# Nanobody side chains against a Variovorax ferredoxin-domain protein

The surface covered here is a short β-strand, the helix that follows it and some neighbouring loops on a (2Fe-2S) ferredoxin domain-containing protein from Variovorax. Nothing has been tested at the bench, so all structures and effects on binding are computational predictions.

Target sequence: MSHSPPLVEIKLSGVVLVCGDCEERSDGPTKLKAKQVRKELKRDLVHVPGRLRVVQSTCLGLCPKKAMALVAVAGGHAPVAAEVCRDDDVADFAKALSRSIR

Starting nanobody: QVQLVESGGGSVQAGGSLRLSCAASGSTISSNDMAWFRQAPGKGREGVAVIARSGKRFDAVKGRFTISQDNAKNTLYLQMNSLKPEDTAMYYCAAATPTSGGRFYGHEDGYNYWGQGTQVTVSS

Modelled complex:
Amino acid sequence: MSHSPPLVEIKLSGVVLVCGDCEERSDGPTKLKAKQVRKELKRDLVHVPGRLRVVQSTCLGLCPKKAMALVAVAGGHAPVAAEVCRDDDVADFAKALSRSIR
Amino acid sequence: QVQLVESGGGSVQAGGSLRLSCAASGSTISSNDMAWFRQAPGKGREGVAVIARSGKRFDAVKGRFTISQDNAKNTLYLQMNSLKPEDTAMYYCAAATPTSGGRFYGHEDGYNYWGQGTQVTVSS
Repeated sequence: MSHSPPLVEIKLSGVVLVCGDCEERSDGPTKLKAKQVRKELKRDLVHVPGRLRVVQSTCLGLCPKKAMALVAVAGGHAPVAAEVCRDDDVADFAKALSRSIR
Repeated sequence: QVQLVESGGGSVQAGGSLRLSCAASGSTISSNDMAWFRQAPGKGREGVAVIARSGKRFDAVKGRFTISQDNAKNTLYLQMNSLKPEDTAMYYCAAATPTSGGRFYGHEDGYNYWGQGTQVTVSS
């Protein structure tokens, strides 16, 4: 008898990656913490259709001075990135994503 | 202000190559975040390659498209290899002037200067 594969179907449309390593850099963000940015993004993206998980990641390869890196990857869409310095930048990123996804 | 003029578009068979050029005036390209976008019929503009003024690069079509710049000629390039019919689109050069705030890469809202575009058509 055949063995069923260990795959599980999920309903994830994409992810938003928030750099957790940025706040540990000496030249990293001064006004933002990854936990606070994730909380803001989850709130701002609540109306985006489908499932868009906001998660903390390690280094995203951008390493911006005085800023935090964000990357969004979703199926059917080109990846986008941001370097955010303050809460307004985070809100603008969420707004841009909401217009792009679905 | 900044003016951007694209050239180098045209028709090519699948598997072929094209090099797009974007001549900039009114500002130096090395002082700006620069990008190539494309828009296929009935779709939104999507970023295909980005070069920040810091030199950082961000690609959406990794391995086939290469962004570069010639600061002496104030010109941005997109080398497009292994072209496929789904690459058919209007291609745009875009620039963002430096600000004290955050930056977007790969999304049209992050750029405030745009060229008129150059058509690329890839036939099978």

The strand spans target residues V80 to V84, and the helix presents D89, D92, F93, A96, L97, R99 and S100. The nanobody meets both through CDR3, while CDR2 reaches the target's loop at L62. Numbering is sequential along each chain and follows no antibody scheme.

Changes are always in the nanobody. Each variant is built on and compared with the parent, meaning the best design so far.

## 1. Y105V + D109F

Y105 in CDR3 pairs its backbone with target A81, packs against target A81 and E83, and hydrogen-bonds to E83. D109, further along the loop, rests on the target's A96 and forms a salt bridge with its R99.

The modelled interaction gets weaker, and the variant has no reliable placement. Valine lacks tyrosine's reach and hydroxyl, and phenylalanine cannot replace a negative charge, so either change could be responsible.

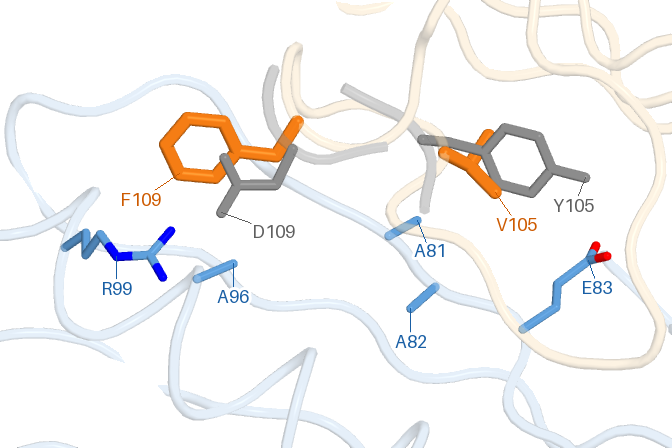
Y105V + D109F near target A81, E83, A96 and R99, with old side chains in gray, new ones in orange and target residues in blue. Throughout, dashed lines are the polar contacts of just the one model drawn; the text goes by what most predictions agree on, which may be fewer bonds.

## 2. G106D

G106 in CDR3 only brushes the target's P79 and V80.

With aspartate here, the modelled interaction weakens and the binding mode becomes uncertain. A carboxylate is probably a poor neighbour for these nonpolar residues, and the loop may also need glycine's backbone freedom.

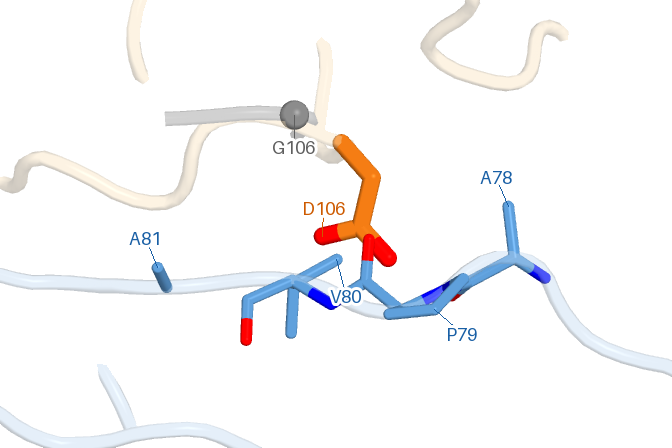
G106D laid onto the parent's pose, beside target A78, P79, V80 and A81.

## 3. Y105H

This time the tyrosine lying across target A81 and E83 is changed alone, to a smaller aromatic residue.

The result is a weaker modelled interaction, with no dependable pose. Histidine has the same backbone groups, so the side chain appears to matter, perhaps because a shorter ring cannot both cover the strand and hydrogen-bond to E83.

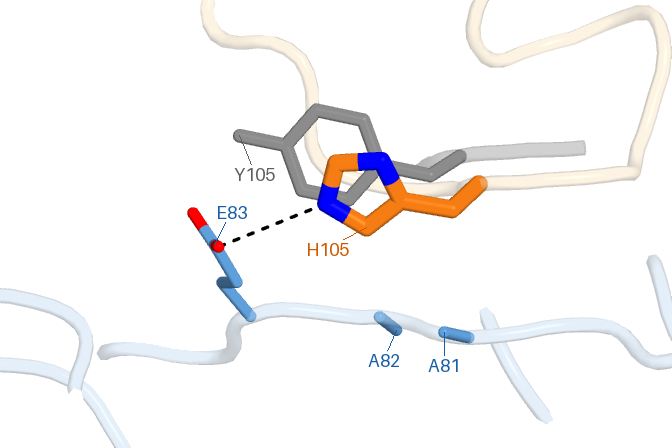
Y105H beside target A81, A82 and E83.

## 4. G102N + F104V

In CDR3, G102 makes a backbone hydrogen bond to target D89. F104 sits between the target's strand and helix, against A82, D92 and F93.

The pair weakens the modelled interaction and leaves the docking unresolved. Valine may be too short to fill the space, or asparagine may disturb the backbone near D89. The two effects cannot be separated.

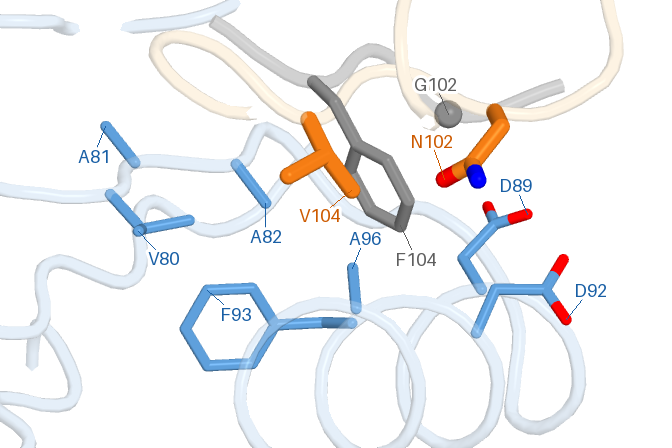
G102N + F104V among target A82, D89, D92 and F93.

## 5. F104G + D109A

F104 supplies the packing against target A82, D92 and F93, and D109 supplies the salt bridge to target R99.

Again the modelled interaction is weaker, and no trustworthy pose emerges. Removing both a large hydrophobic side chain and a charge partner plausibly loosens the loop's hold on the helix, though the share of each is unknown.

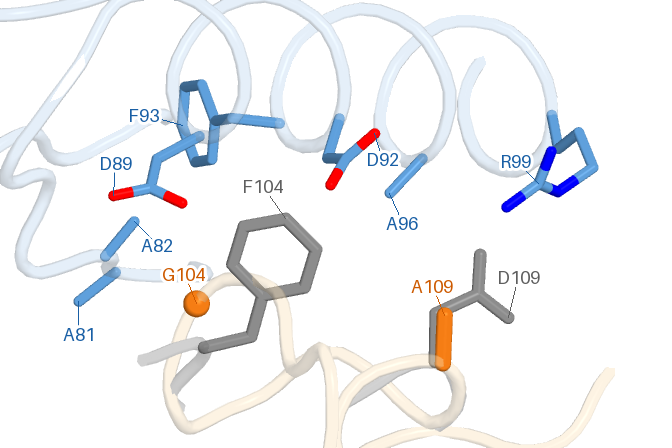
F104G + D109A laid onto the parent's pose, near target A82, D92, F93, A96 and R99.

## 6. Y105K + G106Y

These neighbours follow the target strand, with Y105 on A81 and E83 and G106 grazing P79 and V80.

The modelled interaction comes out weaker, with the nanobody's position in doubt. Lysine could in principle pair with target E83, but it gives up a flat packing surface. Tyrosine may also be too bulky for the glycine's place.

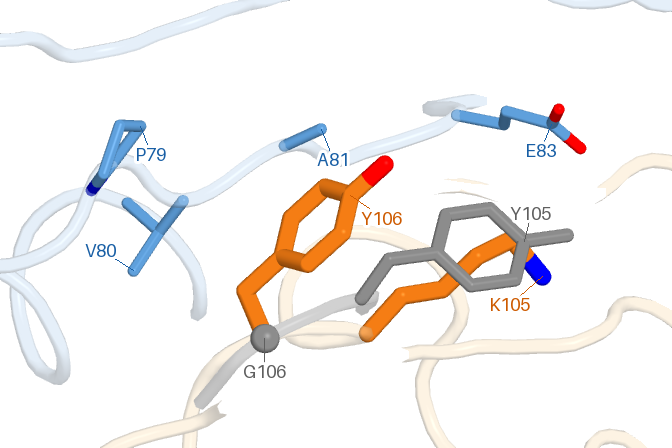
Y105K + G106Y laid onto the parent's pose, along target P79, V80, A81 and E83.

## 7. G101R + H107L

G101 in CDR3 makes only glancing contact with target C85 and D89. H107 packs against target V80 and A96 and hydrogen-bonds to the target's A96 backbone and S100.

The modelled interaction gets much stronger, and this variant becomes the parent. R101 forms salt bridges with target D89 and D92, despite the like charge of target R86 nearby. L107 gives up the hydrogen bonds but packs against target V80, F93 and A96. The nanobody's R103 also gains a salt bridge to target E83.

Both changes look well matched, with a positive charge at an acidic patch and a nonpolar side chain in a hydrophobic hollow. Since they arrive together, neither can take the credit alone.

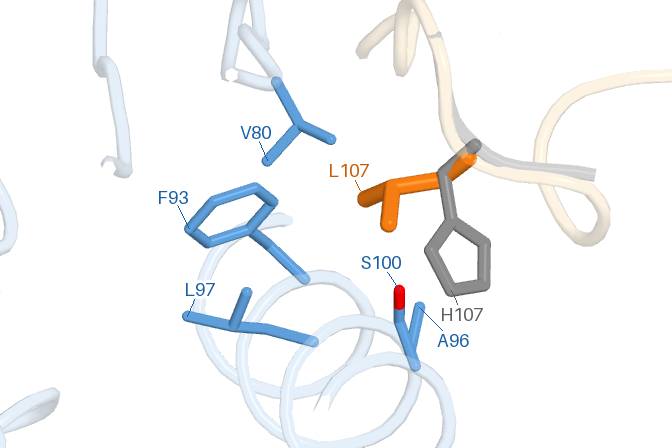
H107L among target V80, F93, A96, L97 and S100.

## 8. L107W

L107 occupies the hollow formed by the target's V80, F93 and A96.

Tryptophan makes the modelled interaction much weaker, and a well-defined pose is lost. The site accommodates histidine and leucine, so the fused rings are probably too large. Hydrophobicity alone does not seem to be enough.

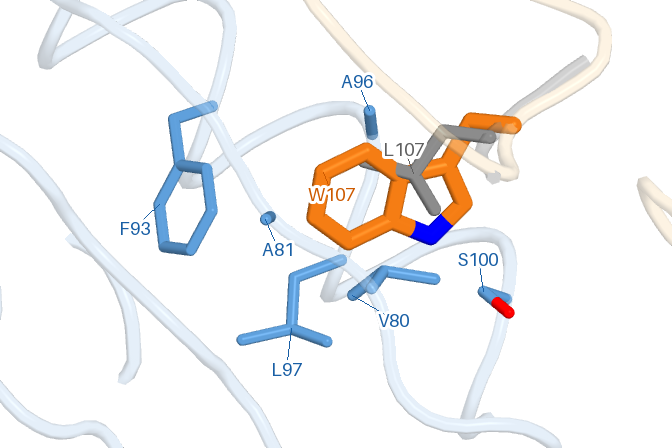
L107W beside target V80, F93, A96 and L97.

## 9. G102F

G102 touches the target through its backbone hydrogen bond to D89.

The modelled interaction is essentially unchanged, so the parent stays. F102 packs against target D92 and F104 gains contact with target A96, but the bond to D89 disappears. There is evidently room for a large side chain, and the added packing may simply offset the lost bond.

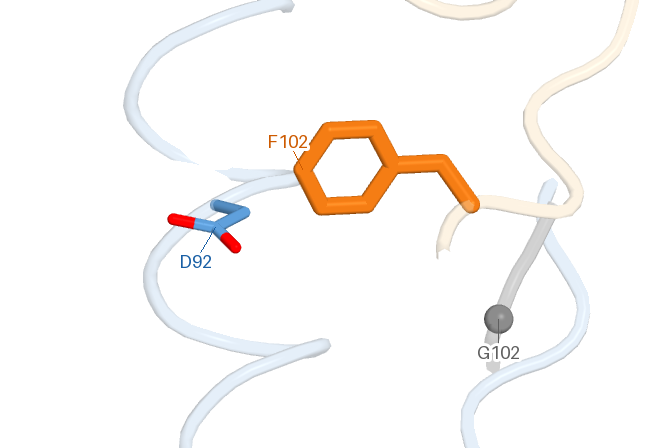
G102F beside target D92, with the parent laid onto the variant's pose.

## 10. Y105L

Y105 still pairs with the backbone of target A81, covers A81 and E83, and hydrogen-bonds to E83.

Leucine gives a weaker modelled interaction. It keeps the backbone pairing and packing at A81 but loses tyrosine's contacts with E83. New packing of R103 on target E83 and L107 on target L97 does not make up the difference. Together with the histidine result, this suggests that tyrosine's long ring and terminal hydroxyl suit this spot.

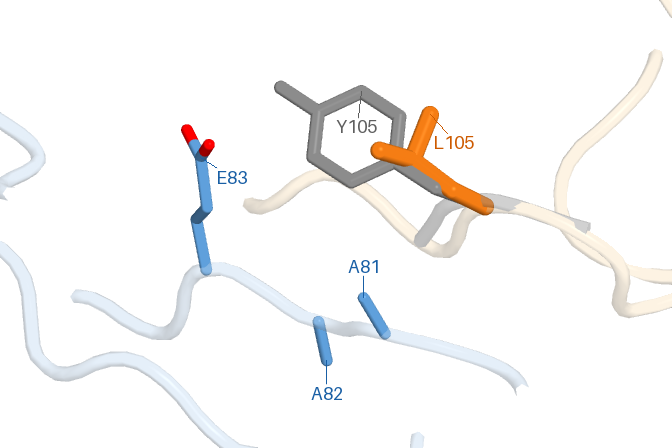
Y105L beside target A81, A82 and E83.

## 11. K56W

K56 in CDR2 packs against target L62 and, in the current parent, hydrogen-bonds to the backbone of target G61 and L62.

This change strengthens the modelled interaction and is carried forward. W56 packs on L62 without those hydrogen bonds. Elsewhere, the nanobody's F58 loses its packing on target A81, and R103 loses its salt bridge to target E83.

A tally of contacts would not explain the gain. One possibility is that a broad, rigid ring covers the leucine better than flexible lysine does, while exposed hydrogen bonds add little because water competes for them.

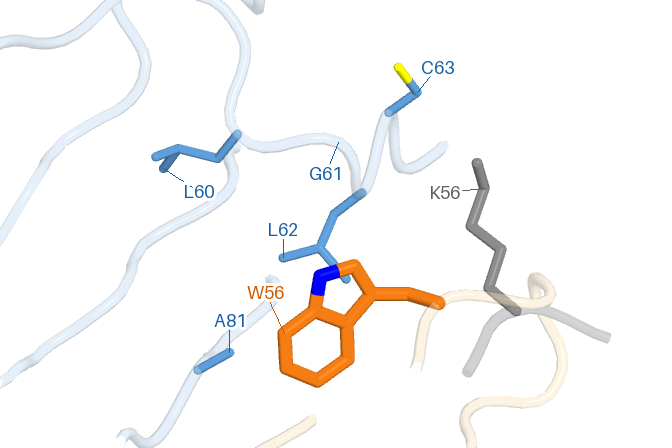
K56W near target L60, G61, L62, C63 and A81.

## 12. Y105L + D109Q

Y105 lies across target A81 and E83, while D109 packs on target A96 and pairs with target R99.

The modelled interaction is weaker than the parent's. L105 again holds only A81, and neutral Q109 just skims A96 and R99, although R103 recovers its salt bridge to target E83. Y105L was already unfavorable alone, so the cost of removing the charge at 109 remains unclear.

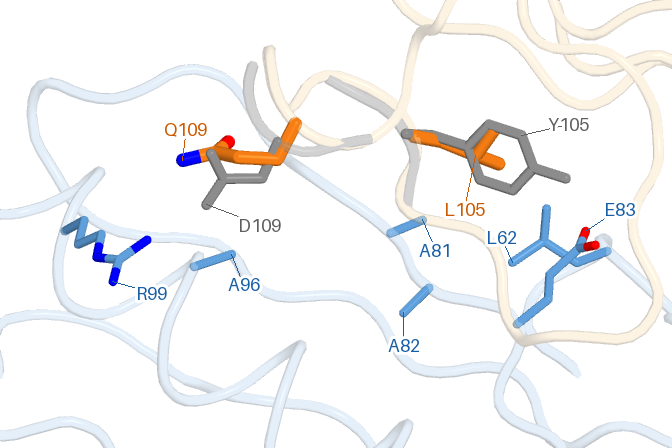
Y105L + D109Q near target A81, E83, A96 and R99.

## 13. R103K + D109Y

R103 in CDR3 pairs backbone to backbone with target E83. D109 provides the negative charge facing target R99 and also touches target A96.

Together, the changes weaken the modelled interaction. K103 preserves the backbone pairing and Y109 still packs on A96, but the salt bridge to R99 is gone. The unchanged R101 also loses its bridges to target D89 and D92. Poorer charge pairing along the helix is a likely explanation, though it cannot be assigned to one change.

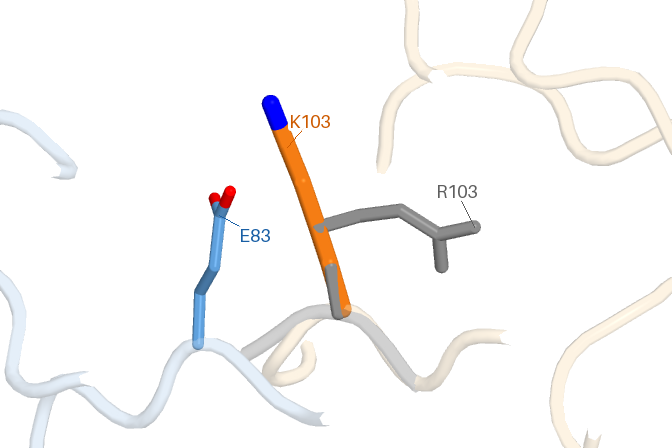
R103K beside target E83.

## 14. R103L + Y105D

R103 and Y105 hold the edge of the target strand through backbone bonds to E83 and A81, respectively. Y105 also reaches E83 with its side chain.

Here the modelled interaction gets far weaker, and no convincing pose remains. The changes remove a positive charge near the acidic E83 and introduce a negative one, so repulsion is plausible, on top of losing the tyrosine ring.

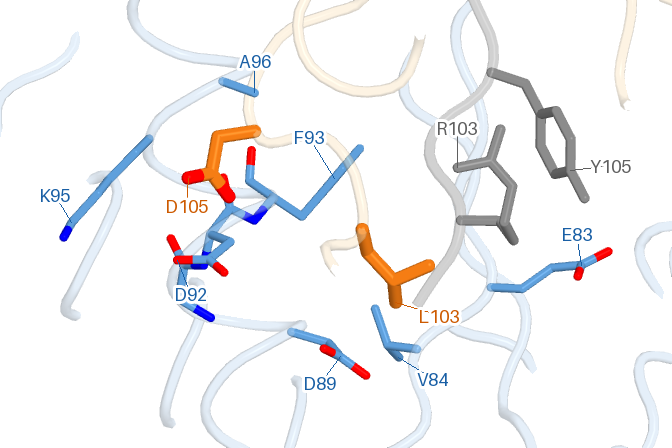
R103L + Y105D laid onto the parent's pose, with target E83, V84, D89, D92 and F93.

## 15. S100N + D109E

The nanobody's S100, in CDR3, lightly touches target C85. D109 sits on target A96 and forms the salt bridge to target R99.

A stronger modelled interaction makes this variant the new parent. N100 remains at the fringe of C85. E109 keeps the salt bridge and now packs against both A96 and R99, and the nanobody's E108 also gains packing on R99.

Glutamate's extra methylene may let it lie along the arginine while keeping the charges paired. The new contacts cluster there, but D109E is not tested alone.

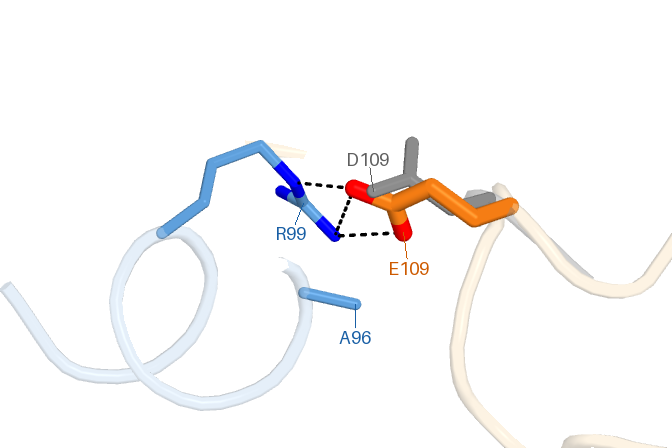
D109E beside target A96 and R99.

## 16. F104L

F104 spans the target's A82, D92 and F93.

Leucine leaves the modelled interaction about where it was, and the parent is retained. L104 packs only against F93. This suggests that hydrophobic contact with F93 is the main job at this position and that it does not require an aromatic ring.

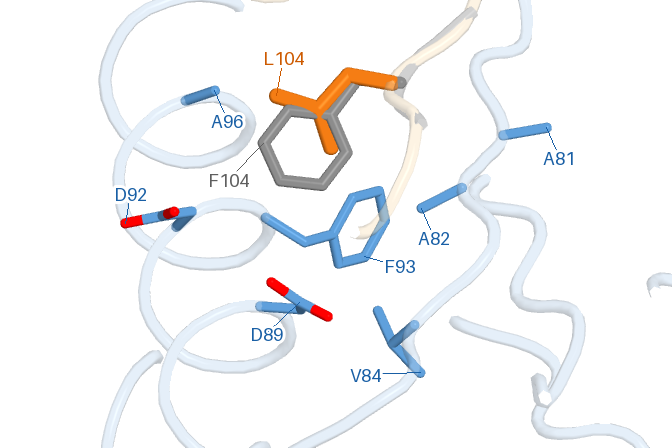
F104L among target A82, V84, D92, F93 and A96.

## 17. N100G + F104L

N100 has only marginal contact with target C85, while F104 packs on target A82, D92 and F93.

There is no appreciable shift in the modelled interaction, so neither change is kept. G100 has no persistent target contact, and L104 again rests on F93. Since F104L alone is also neutral, the side chain at nanobody position 100 seems to contribute little. That indirectly favors D109E as the source of the gain in variant 15.

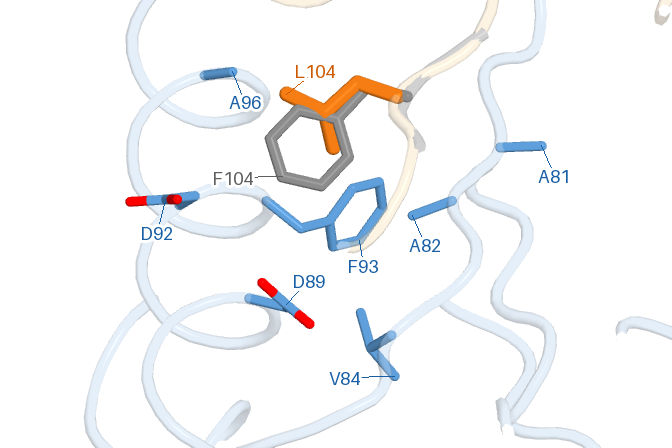
F104L, from the variant that also carries N100G, near target A82, D92 and F93.

## 18. G102V + G106D

G102 bonds through its backbone to target D89, and G106 grazes target V80.

The modelled interaction weakens sharply, with no settled placement. G106D was harmful alone on the starting design, which makes it the likelier cause. Position 102 tolerates phenylalanine, so bulk there is a less convincing explanation, although valine's branching could still strain the loop.

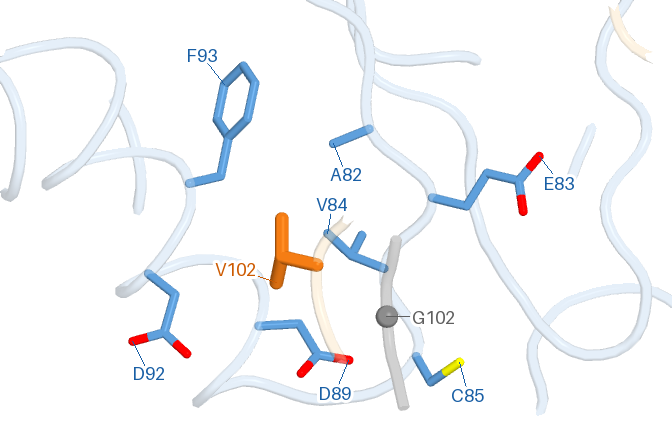
G102V near target E83, V84, C85, D89 and D92.

## The resulting design

The best design is variant 15, which carries K56W + S100N + G101R + H107L + D109E. Its modelled interaction is much stronger than the starting nanobody's, and its interface is predicted with confidence.

Final nanobody: QVQLVESGGGSVQAGGSLRLSCAASGSTISSNDMAWFRQAPGKGREGVAVIARSGWRFDAVKGRFTISQDNAKNTLYLQMNSLKPEDTAMYYCAAATPTNRGRFYGLEEGYNYWGQGTQVTVSS

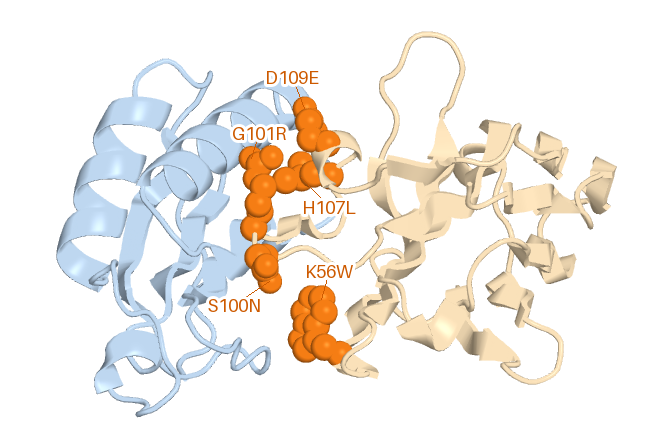
The whole final complex, with the target in pale blue, the nanobody in pale orange and side chains that differ from the start as orange spheres.

## What this target wants from a binder

Along the target strand, the predictions favor backbone pairing from nanobody R103 to E83 and from Y105 to A81. Tyrosine is preferred at 105, where it also covers and hydrogen-bonds to E83.

Between strand and helix, they favor hydrophobic side chains of the right size: phenylalanine or leucine at 104 against target F93, and leucine at 107 against target V80, F93 and A96. In CDR2, tryptophan at 56 covers target L62 and, in the final model, A81. Nanobody F58 and A60 add packing on target P79 and A78, respectively.

Along the helix, the favored designs match charges, with arginine at 101 facing target D92 and glutamate at 109 facing target R99. Both entered alongside another change, so their individual contributions are inferred. Nanobody positions 100 and 102 allow some variation, with no predicted gain from glycine at the first or phenylalanine at the second.

The predictions argue against tryptophan at 107, aspartate in place of G106, and the replacements tried for Y105. Every variant that removes the negative charge at 109 also has a weaker modelled interaction, though each carries a second change.